# Mutations at the interface of a minibinder with CheW

The target was the chemotaxis protein CheW from Paenibacillaceae.

Target sequence: MLLEQTQFIEFQIDQERYAFYIEDVQEIIKIQVLKQFPHAIPYVKGVINLRGQIVPVVSLRGLFHYREVEPTKDTRIIFVNHNNSIIGVIVDEVQRVASFSTIQPPPEKVGDMKGSTFVGIGVAEDGLVAIIRIGQIL

Starting binder sequence: MTEKEKQFVEAIEELDEDDSVKSYISYFLLLLRNGAEEQFIEVVKELPNGDKVLEIYKRVFGV

This is the structural model for those sequences.
Amino acid sequence: MLLEQTQFIEFQIDQERYAFYIEDVQEIIKIQVLKQFPHAIPYVKGVINLRGQIVPVVSLRGLFHYREVEPTKDTRIIFVNHNNSIIGVIVDEVQRVASFSTIQPPPEKVGDMKGSTFVGIGVAEDGLVAIIRIGQIL
Amino acid sequence: MTEKEKQFVEAIEELDEDDSVKSYISYFLLLLRNGAEEQFIEVVKELPNGDKVLEIYKRVFGV
Repeated sequence: MLLEQTQFIEFQIDQERYAFYIEDVQEIIKIQVLKQFPHAIPYVKGVINLRGQIVPVVSLRGLFHYREVEPTKDTRIIFVNHNNSIIGVIVDEVQRVASFSTIQPPPEKVGDMKGSTFVGIGVAEDGLVAIIRIGQIL
Repeated sequence: MTEKEKQFVEAIEELDEDDSVKSYISYFLLLLRNGAEEQFIEVVKELPNGDKVLEIYKRVFGV
């Protein structure tokens, strides 16, 4: 029995490493064509019908103020559940299921973003991973 | 969820005639939680039975 190991889904935006708690993730799919509404919030790219529910899909690049790019074969939508609400999150690439030996408090800044945007910083063998919960971004 | 969000969701789930607006609950919550009231109203107006959703919204959130 493995105790105390919290697992994460690690992904990338512009080669910067991020993670969601695995318990927040419902599923991951390849990017699809989305239904759009007029006057949408800029980072809301549209909606998708996920098994009868109309789920909004947001661009994490847009939320983090990166330049938008064209989808590639690696582009994914991560569906996260928070407070009984489902949101699809577009990311550049999903890397792995990860555990971190140490989770540090977020610094004052992570790149151009305030550290309070992040839950913490996961320490991996090959670098640092910014840990996010969707409720702290949206 | 906040208490008002729970009331909003419960009232929508009690609608009996047409389920189309029920499938939009996650999108409605996203818009409302992000202060996008104008966009919420525009989305609701495009949906069948959207007037019922708008009525519930006004009642629950006091607008």

All structures were computer models, and all effects on binding were predicted from those models rather than measured.

## Binder helices 2 and 3 along the target's loops and strands

Following p.Arg33Gly, predicted binding was greatly reduced relative to the starting design, which remained the current lead. Arg33, in binder helix 2, had only grazed target His82, Asn83 and Ser85, yet the glycine variant could not be placed reliably on CheW. Glycine removes the side chain and tends to loosen a helix, and either effect may have contributed.

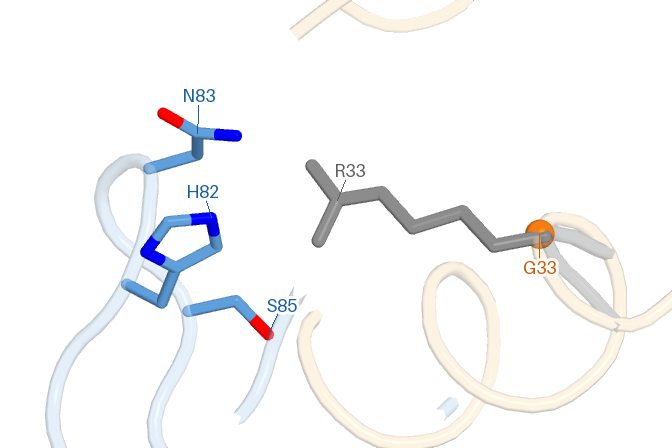
Close-up of p.Arg33Gly laid onto the earlier pose, with the old side chain in gray, the new residue in orange and target His82, Asn83 and Ser85 in blue. In every panel, a dashed line is a polar contact in that particular model; only those that persist from model to model count as bonds in the text.

For p.Arg33Leu, the binding outlook was likely negative. Arginine's light contact with the target gave way to an uncertain binding arrangement. Because leucine suits a helix well, the loss suggested that the length or polar tip of arginine mattered beside these polar target residues.

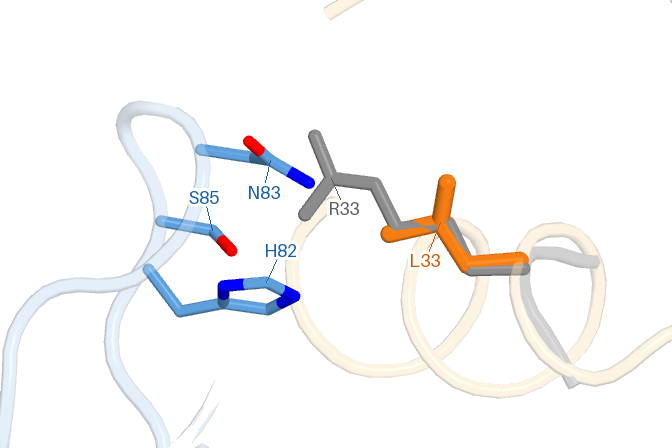
The p.Arg33Leu site with target His82, Asn83 and Ser85.

The binder with p.Leu29Tyr was expected to bind far less avidly than the current lead. Leu29, a turn earlier in helix 2, had just brushed target Ser85, and the variant had no dependable placement. The larger ring may have been hard to accommodate, but so faint a contact did not explain the size of the loss.

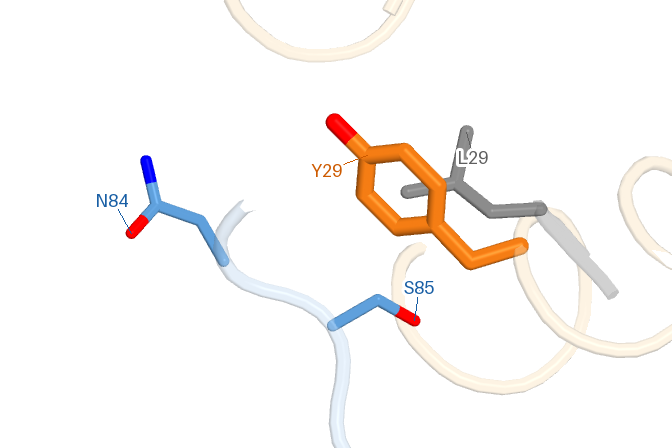
The p.Leu29Tyr variant laid onto the earlier pose, with target Asn84 and Ser85.

The p.Asn34Phe variant was predicted to bind less tightly than the current lead. Asn34 in binder helix 2 had formed a hydrogen bond to target Tyr43, whereas the phenylalanine variant yielded no trustworthy complex. A phenyl ring cannot make that bond, and its rigid bulk may have fitted poorly against this target loop.

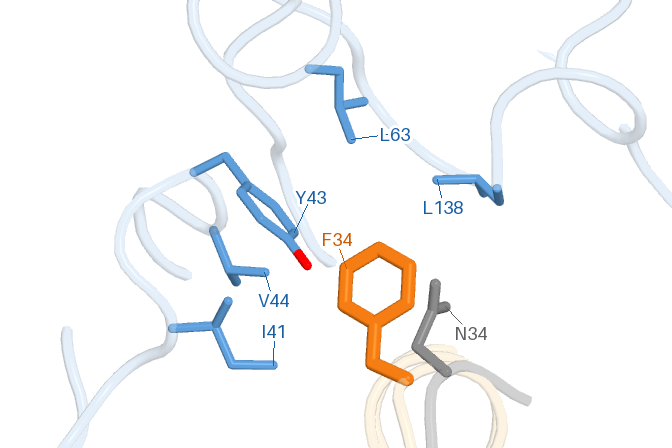
The p.Asn34Phe site with target Ile41, Tyr43, Val44, Leu63 and Leu138.

For p.Tyr27Asp, the computed call was far worse. Tyr27 had extended from binder helix 2 to rest against target Phe37, Val47 and Pro56; with aspartate, the binder's position was unresolved. A short, charged side chain would leave this nonpolar patch poorly covered and be costly to remove from water, which plausibly accounted for the loss.

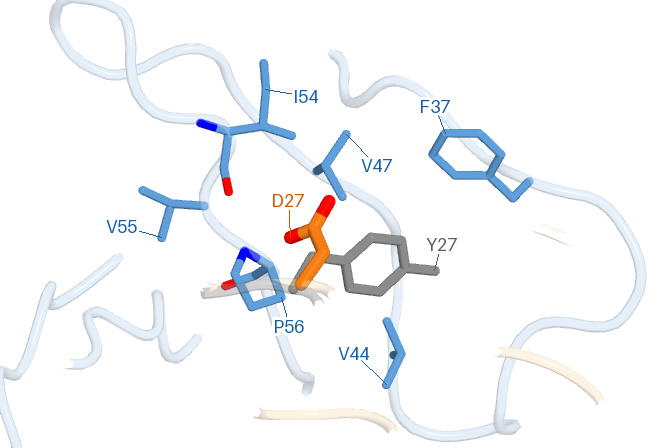
The p.Tyr27Asp variant laid onto the earlier pose, with target residues including Phe37, Val47 and Pro56.

Following p.Gln39Leu, modelled binding was reduced. Gln39 in binder helix 3 had lain against target His39 and hydrogen-bonded to its backbone. No clear binding mode emerged for the variant. Leucine has no polar side-chain group to offer an exposed loop backbone, so the amide was probably useful here.

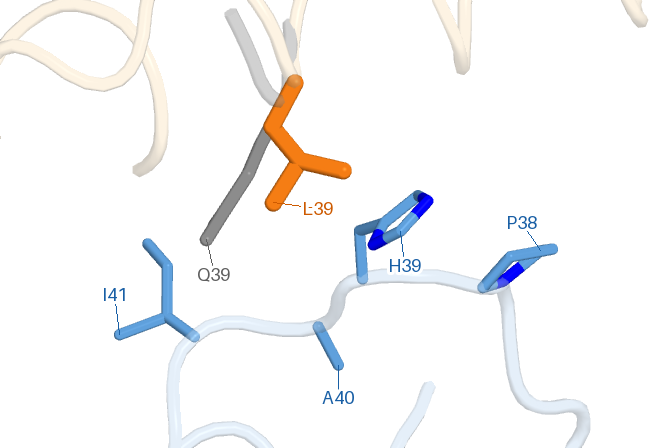
The p.Gln39Leu site with target Pro38, His39, Ala40 and Ile41.

The binding outlook for p.Ser23Gly was likely negative, and the starting design remained the current lead. Ser23 in binder helix 2 had shared a main-chain hydrogen bond with Ile54 in a target strand, but the variant could not be positioned with confidence. Glycine retains the atoms needed for that bond, so added backbone flexibility was a plausible cause.

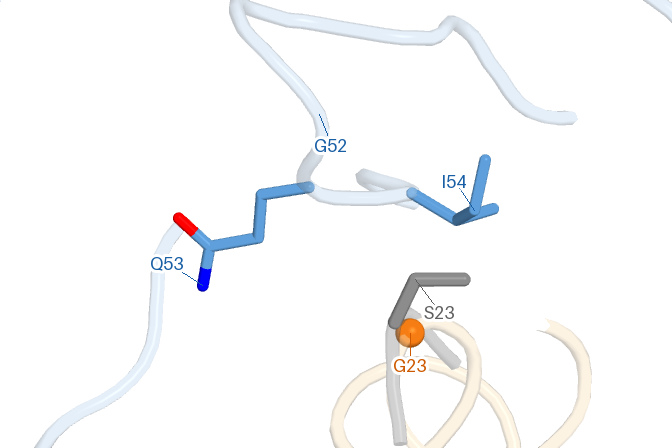
The p.Ser23Gly site with target Gly52, Gln53 and Ile54.

## Helix 2 and the target's nonpolar surface

The binder with p.Asn34Leu was expected to bind far more avidly than the current lead, and it took over that role. The hydrogen bond from Asn34 to target Tyr43 was replaced by packing of Leu34 against target Ile41, while binder Leu31 and Ala36 lost their contacts with that residue. Leucine may have met the isoleucine more snugly than either the short, polar asparagine or the bulky phenylalanine could.

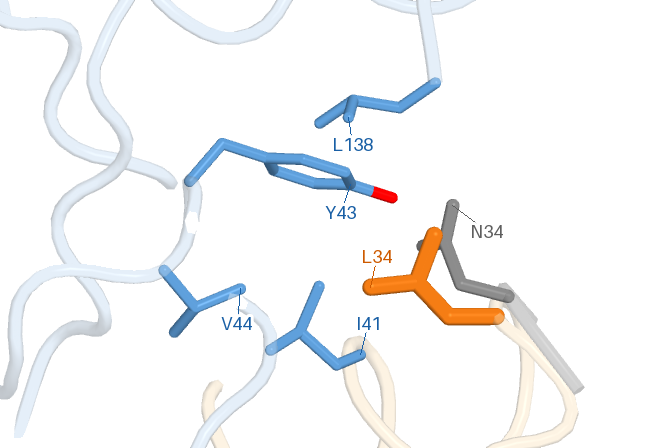
The p.Asn34Leu site with target Ile41, Tyr43, Val44 and Leu138.

The p.Leu34Gln variant was predicted to bind about as well as the current lead, and Leu34 was retained. Gln34 kept the contact with target Ile41 and restored the hydrogen bond to target Tyr43, while binder Ala36 again met Ile41. The tie suggested that reaching Ile41 with a flexible, medium-sized side chain mattered more than whether that side chain was polar.

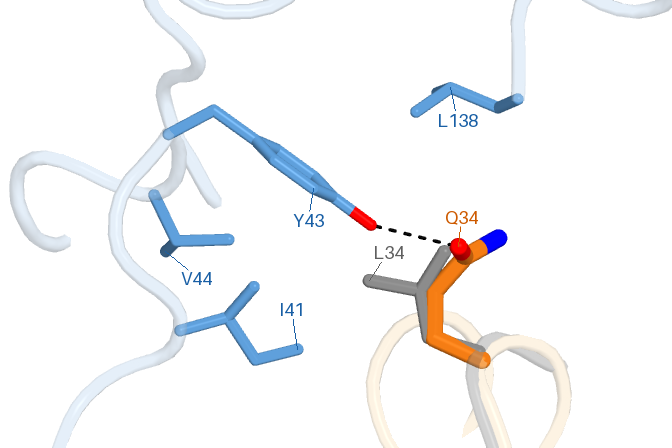
The p.Leu34Gln site with target Ile41, Tyr43, Val44 and Leu138.

For p.Leu30Phe, the computed call was better, and the mutation joined Leu34 in the current lead. Leu30 in binder helix 2 had rested on target Pro56. Phe30 preserved that contact and also reached target Val44, Val58 and Ile87. The broad ring appeared to cover a nonpolar surface that leucine had only partly occupied.

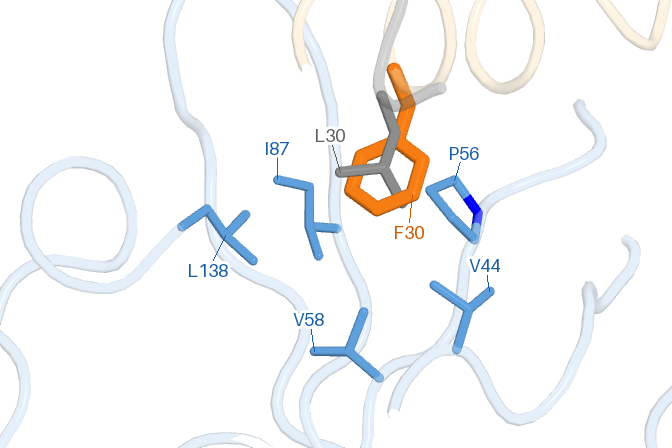
The p.Leu30Phe site with target Val44, Pro56, Val58, Ile87 and Leu138.

Following p.Tyr24Leu, predicted binding was sharply reduced. In the current lead, Tyr24 of helix 2 had lain against target Phe37 and Ile54 and hydrogen-bonded to target Lys35. Leu24 kept the nonpolar contacts but not the bond, and binder Glu46 lost its contact with Phe37. Hydrophobicity alone thus seemed insufficient, although the roles of the ring and the hydroxyl could not be separated.

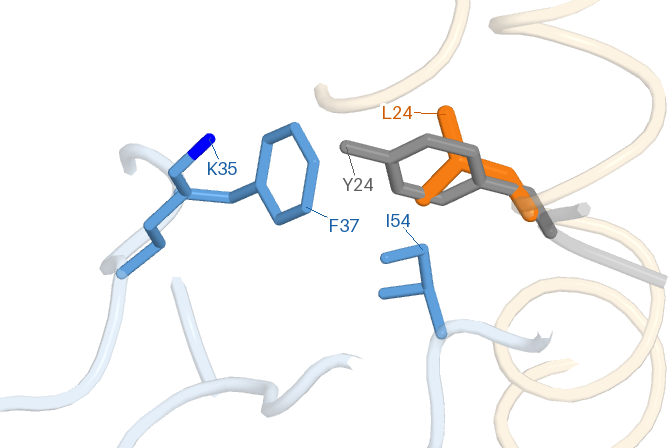
The p.Tyr24Leu site with target Lys35, Phe37 and Ile54.

## Binder residues near target Ser85 and the Pro38–His39 loop

For p.Arg33Met, the binding outlook was likely negative. Binder Arg33 was more closely engaged in the current lead than at the start, lying against target Asn83 and hydrogen-bonding to its backbone and to target Ser85. Met33 merely skimmed target His82 and Leu138. Methionine supplies length without a guanidinium group, so this result, with those for glycine and leucine, pointed to the value of arginine's hydrogen bond donors.

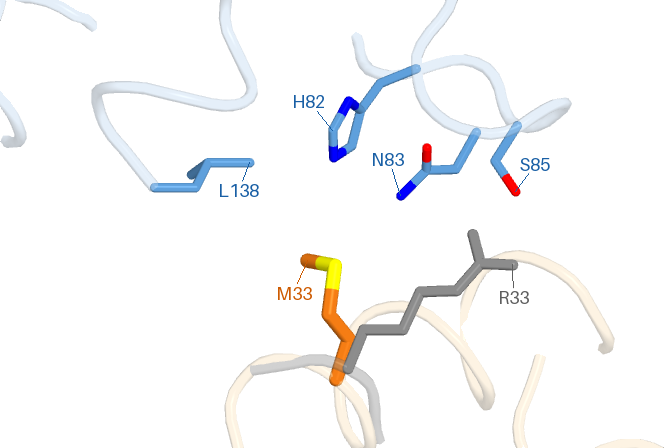
The p.Arg33Met site with target His82, Asn83, Ser85 and Leu138.

The binder with p.Glu42Pro was expected to bind much less avidly than the current lead. Glu42 in binder helix 3 had made only marginal contact with target Pro38 and His39, and Pro42 still grazed His39, but the binder shifted on the target. Binder Ser23 lost its main-chain bond to target Ile54 and settled against target Lys35 and Phe37, while binder Ser26 bonded to the Ile54 backbone. Binder Tyr24 lost its bond to Lys35 and its packing against Ile54. Proline lacks the backbone NH that supports a helix, and a distortion of helix 3 may have displaced helix 2.

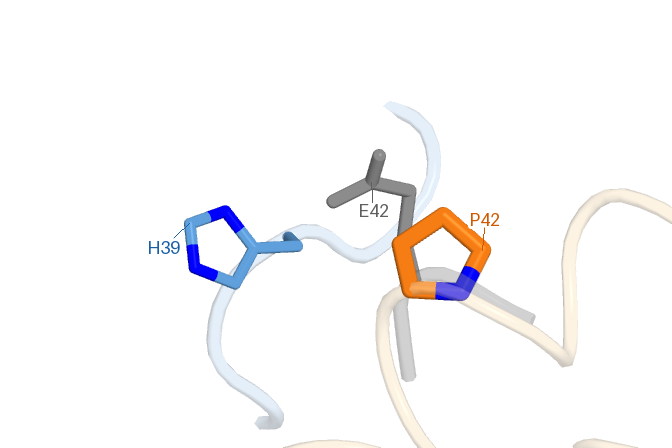
The p.Glu42Pro site with target His39, the old binder laid onto the new pose.

The p.Leu29Lys variant was predicted to bind far less tightly than the current lead. Binder Leu29 had again made only glancing contact with target Ser85, and no reliable complex was obtained with lysine. The contacts left this unexplained. Since tyrosine had also fared badly, leucine may have helped to maintain the binder's own fold.

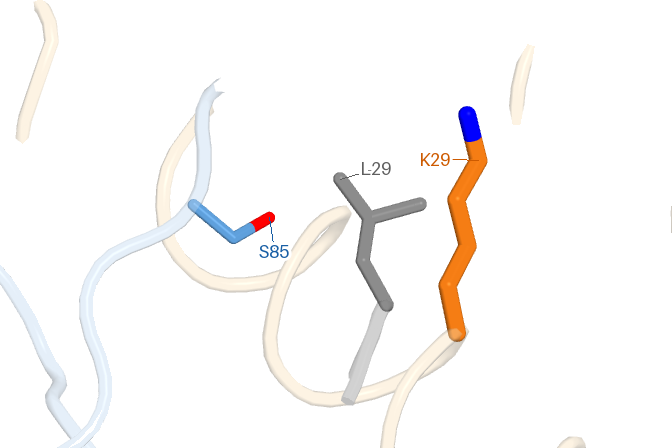
The p.Leu29Lys site with target Ser85.

For p.Glu42Ala, the computed call was no appreciable difference, and Glu42 stayed. Alanine, like glutamate, sat at the fringe of target Pro38 and His39. The acidic side chain therefore seemed dispensable, supporting the inference that proline had acted through the helix backbone.

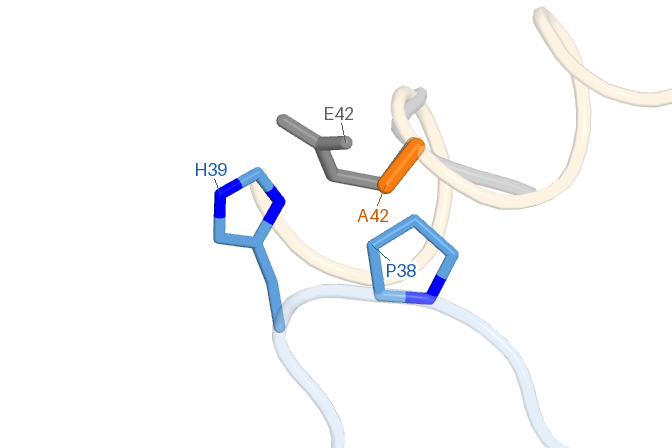
The p.Glu42Ala site with target Pro38 and His39.

Following p.Ser26Asn, modelled binding was enhanced, and the mutation was carried forward with Phe30 and Leu34. Ser26 in binder helix 2 had bonded to the target Ile86 backbone at the start, but by this trial it only brushed target Gln53 and Ile54. Asn26 nestled against target Gln53, Ser85 and Ile86 and hydrogen-bonded to the backbones of Ile54 and Ile86. Binder Met1 also gained contact with target Asn84. With its longer reach and separate donor and acceptor groups, the amide probably bridged these target strands better than the serine hydroxyl could.

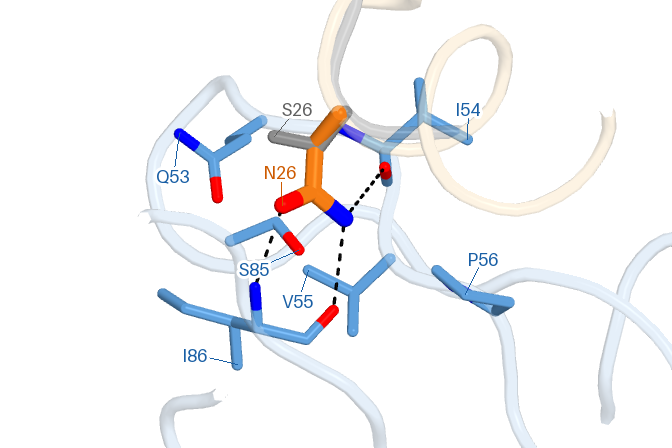
The p.Ser26Asn site with target Gln53, Ile54, Val55, Pro56, Ser85 and Ile86.

The binding outlook for p.Glu42Gln was likely neutral, and the current lead was kept. Binder Gln42 leaned against target His39, whereas glutamate had scarcely reached that residue or Pro38. Neither closer contact nor removal of the charge brought an evident benefit, consistent with a peripheral position.

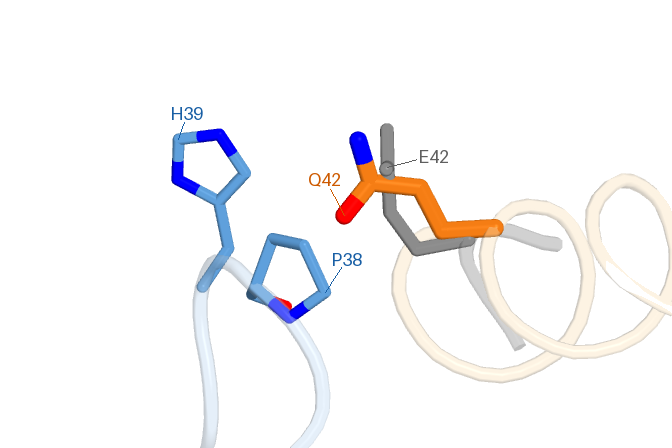
The p.Glu42Gln site with target Pro38 and His39.

The binder with p.Glu46Ser was expected to bind about as avidly as the current lead, and the mutation was not adopted. Glu46 in binder helix 3 had rested against target Phe37 and Pro38, while Ser46 only grazed Phe37. Binder Glu42 gained a hydrogen bond to target His39, and binder Asn26 lost its bond to the target Ile54 backbone. These changes may have offset one another, or each may have mattered little.

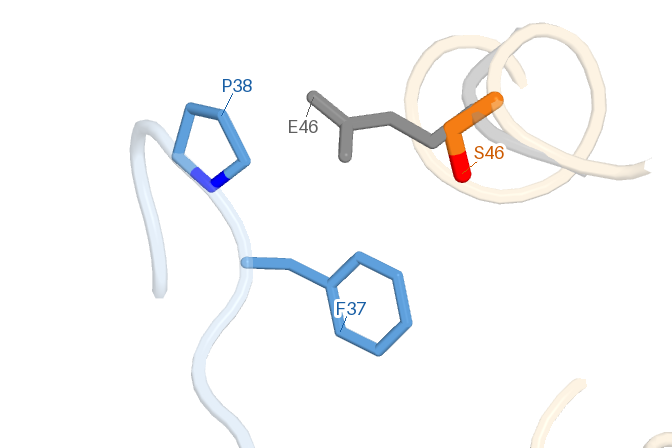
The p.Glu46Ser site with target Phe37 and Pro38.

## The whole interface

The best design overall carried p.Ser26Asn, p.Leu30Phe and p.Asn34Leu, on successive turns of helix 2. It was predicted to bind far better than the starting design, and its interface was modelled with confidence.

Final binder sequence: MTEKEKQFVEAIEELDEDDSVKSYINYFLFLLRLGAEEQFIEVVKELPNGDKVLEIYKRVFGV

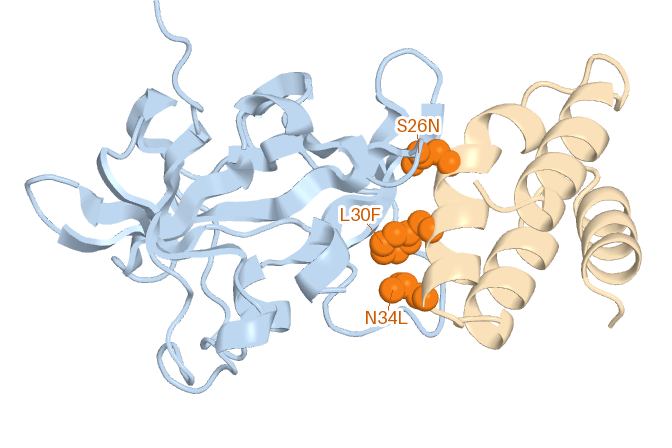
The whole final complex, with the target in pale blue, the binder in pale orange and the side chains that differ from the start as orange spheres.

The predictions favored a binder that presented aromatic side chains from helix 2 to the nonpolar surface of CheW. Binder Tyr24 covered target Phe37 and Ile54, binder Tyr27 met target Phe37, Val47 and Pro56, and binder Phe30 spanned target Val44, Pro56, Val58 and Ile87. Val43 from binder helix 3 also touched Phe37 but was never varied. At binder position 34, leucine or glutamine was preferred. Its packing partner was less certain, since Leu34 lay against target Leu138 rather than Ile41 in the final model.

Around this core, the predictions favored polar side chains able to reach the target backbone: binder Asn26 for Ile54 and Ile86, binder Arg33 for Asn83, and binder Gln39 for the Pro38–His39 loop, where its final partner was Pro38. Serine was preferred to glycine at binder position 23, whose main chain bonded to target Ile54. Binder positions 42 and 46 were more permissive, accepting alanine or glutamine and serine, respectively.

The models argued against glycine or proline at the helical sites where they were tried, against replacing Tyr24 with leucine or Tyr27 with aspartate, and against nonpolar substitutes for Arg33 or Gln39. They also disfavored phenylalanine at binder position 34 and tyrosine or lysine at position 29, where leucine was best kept despite its slight contact with the target.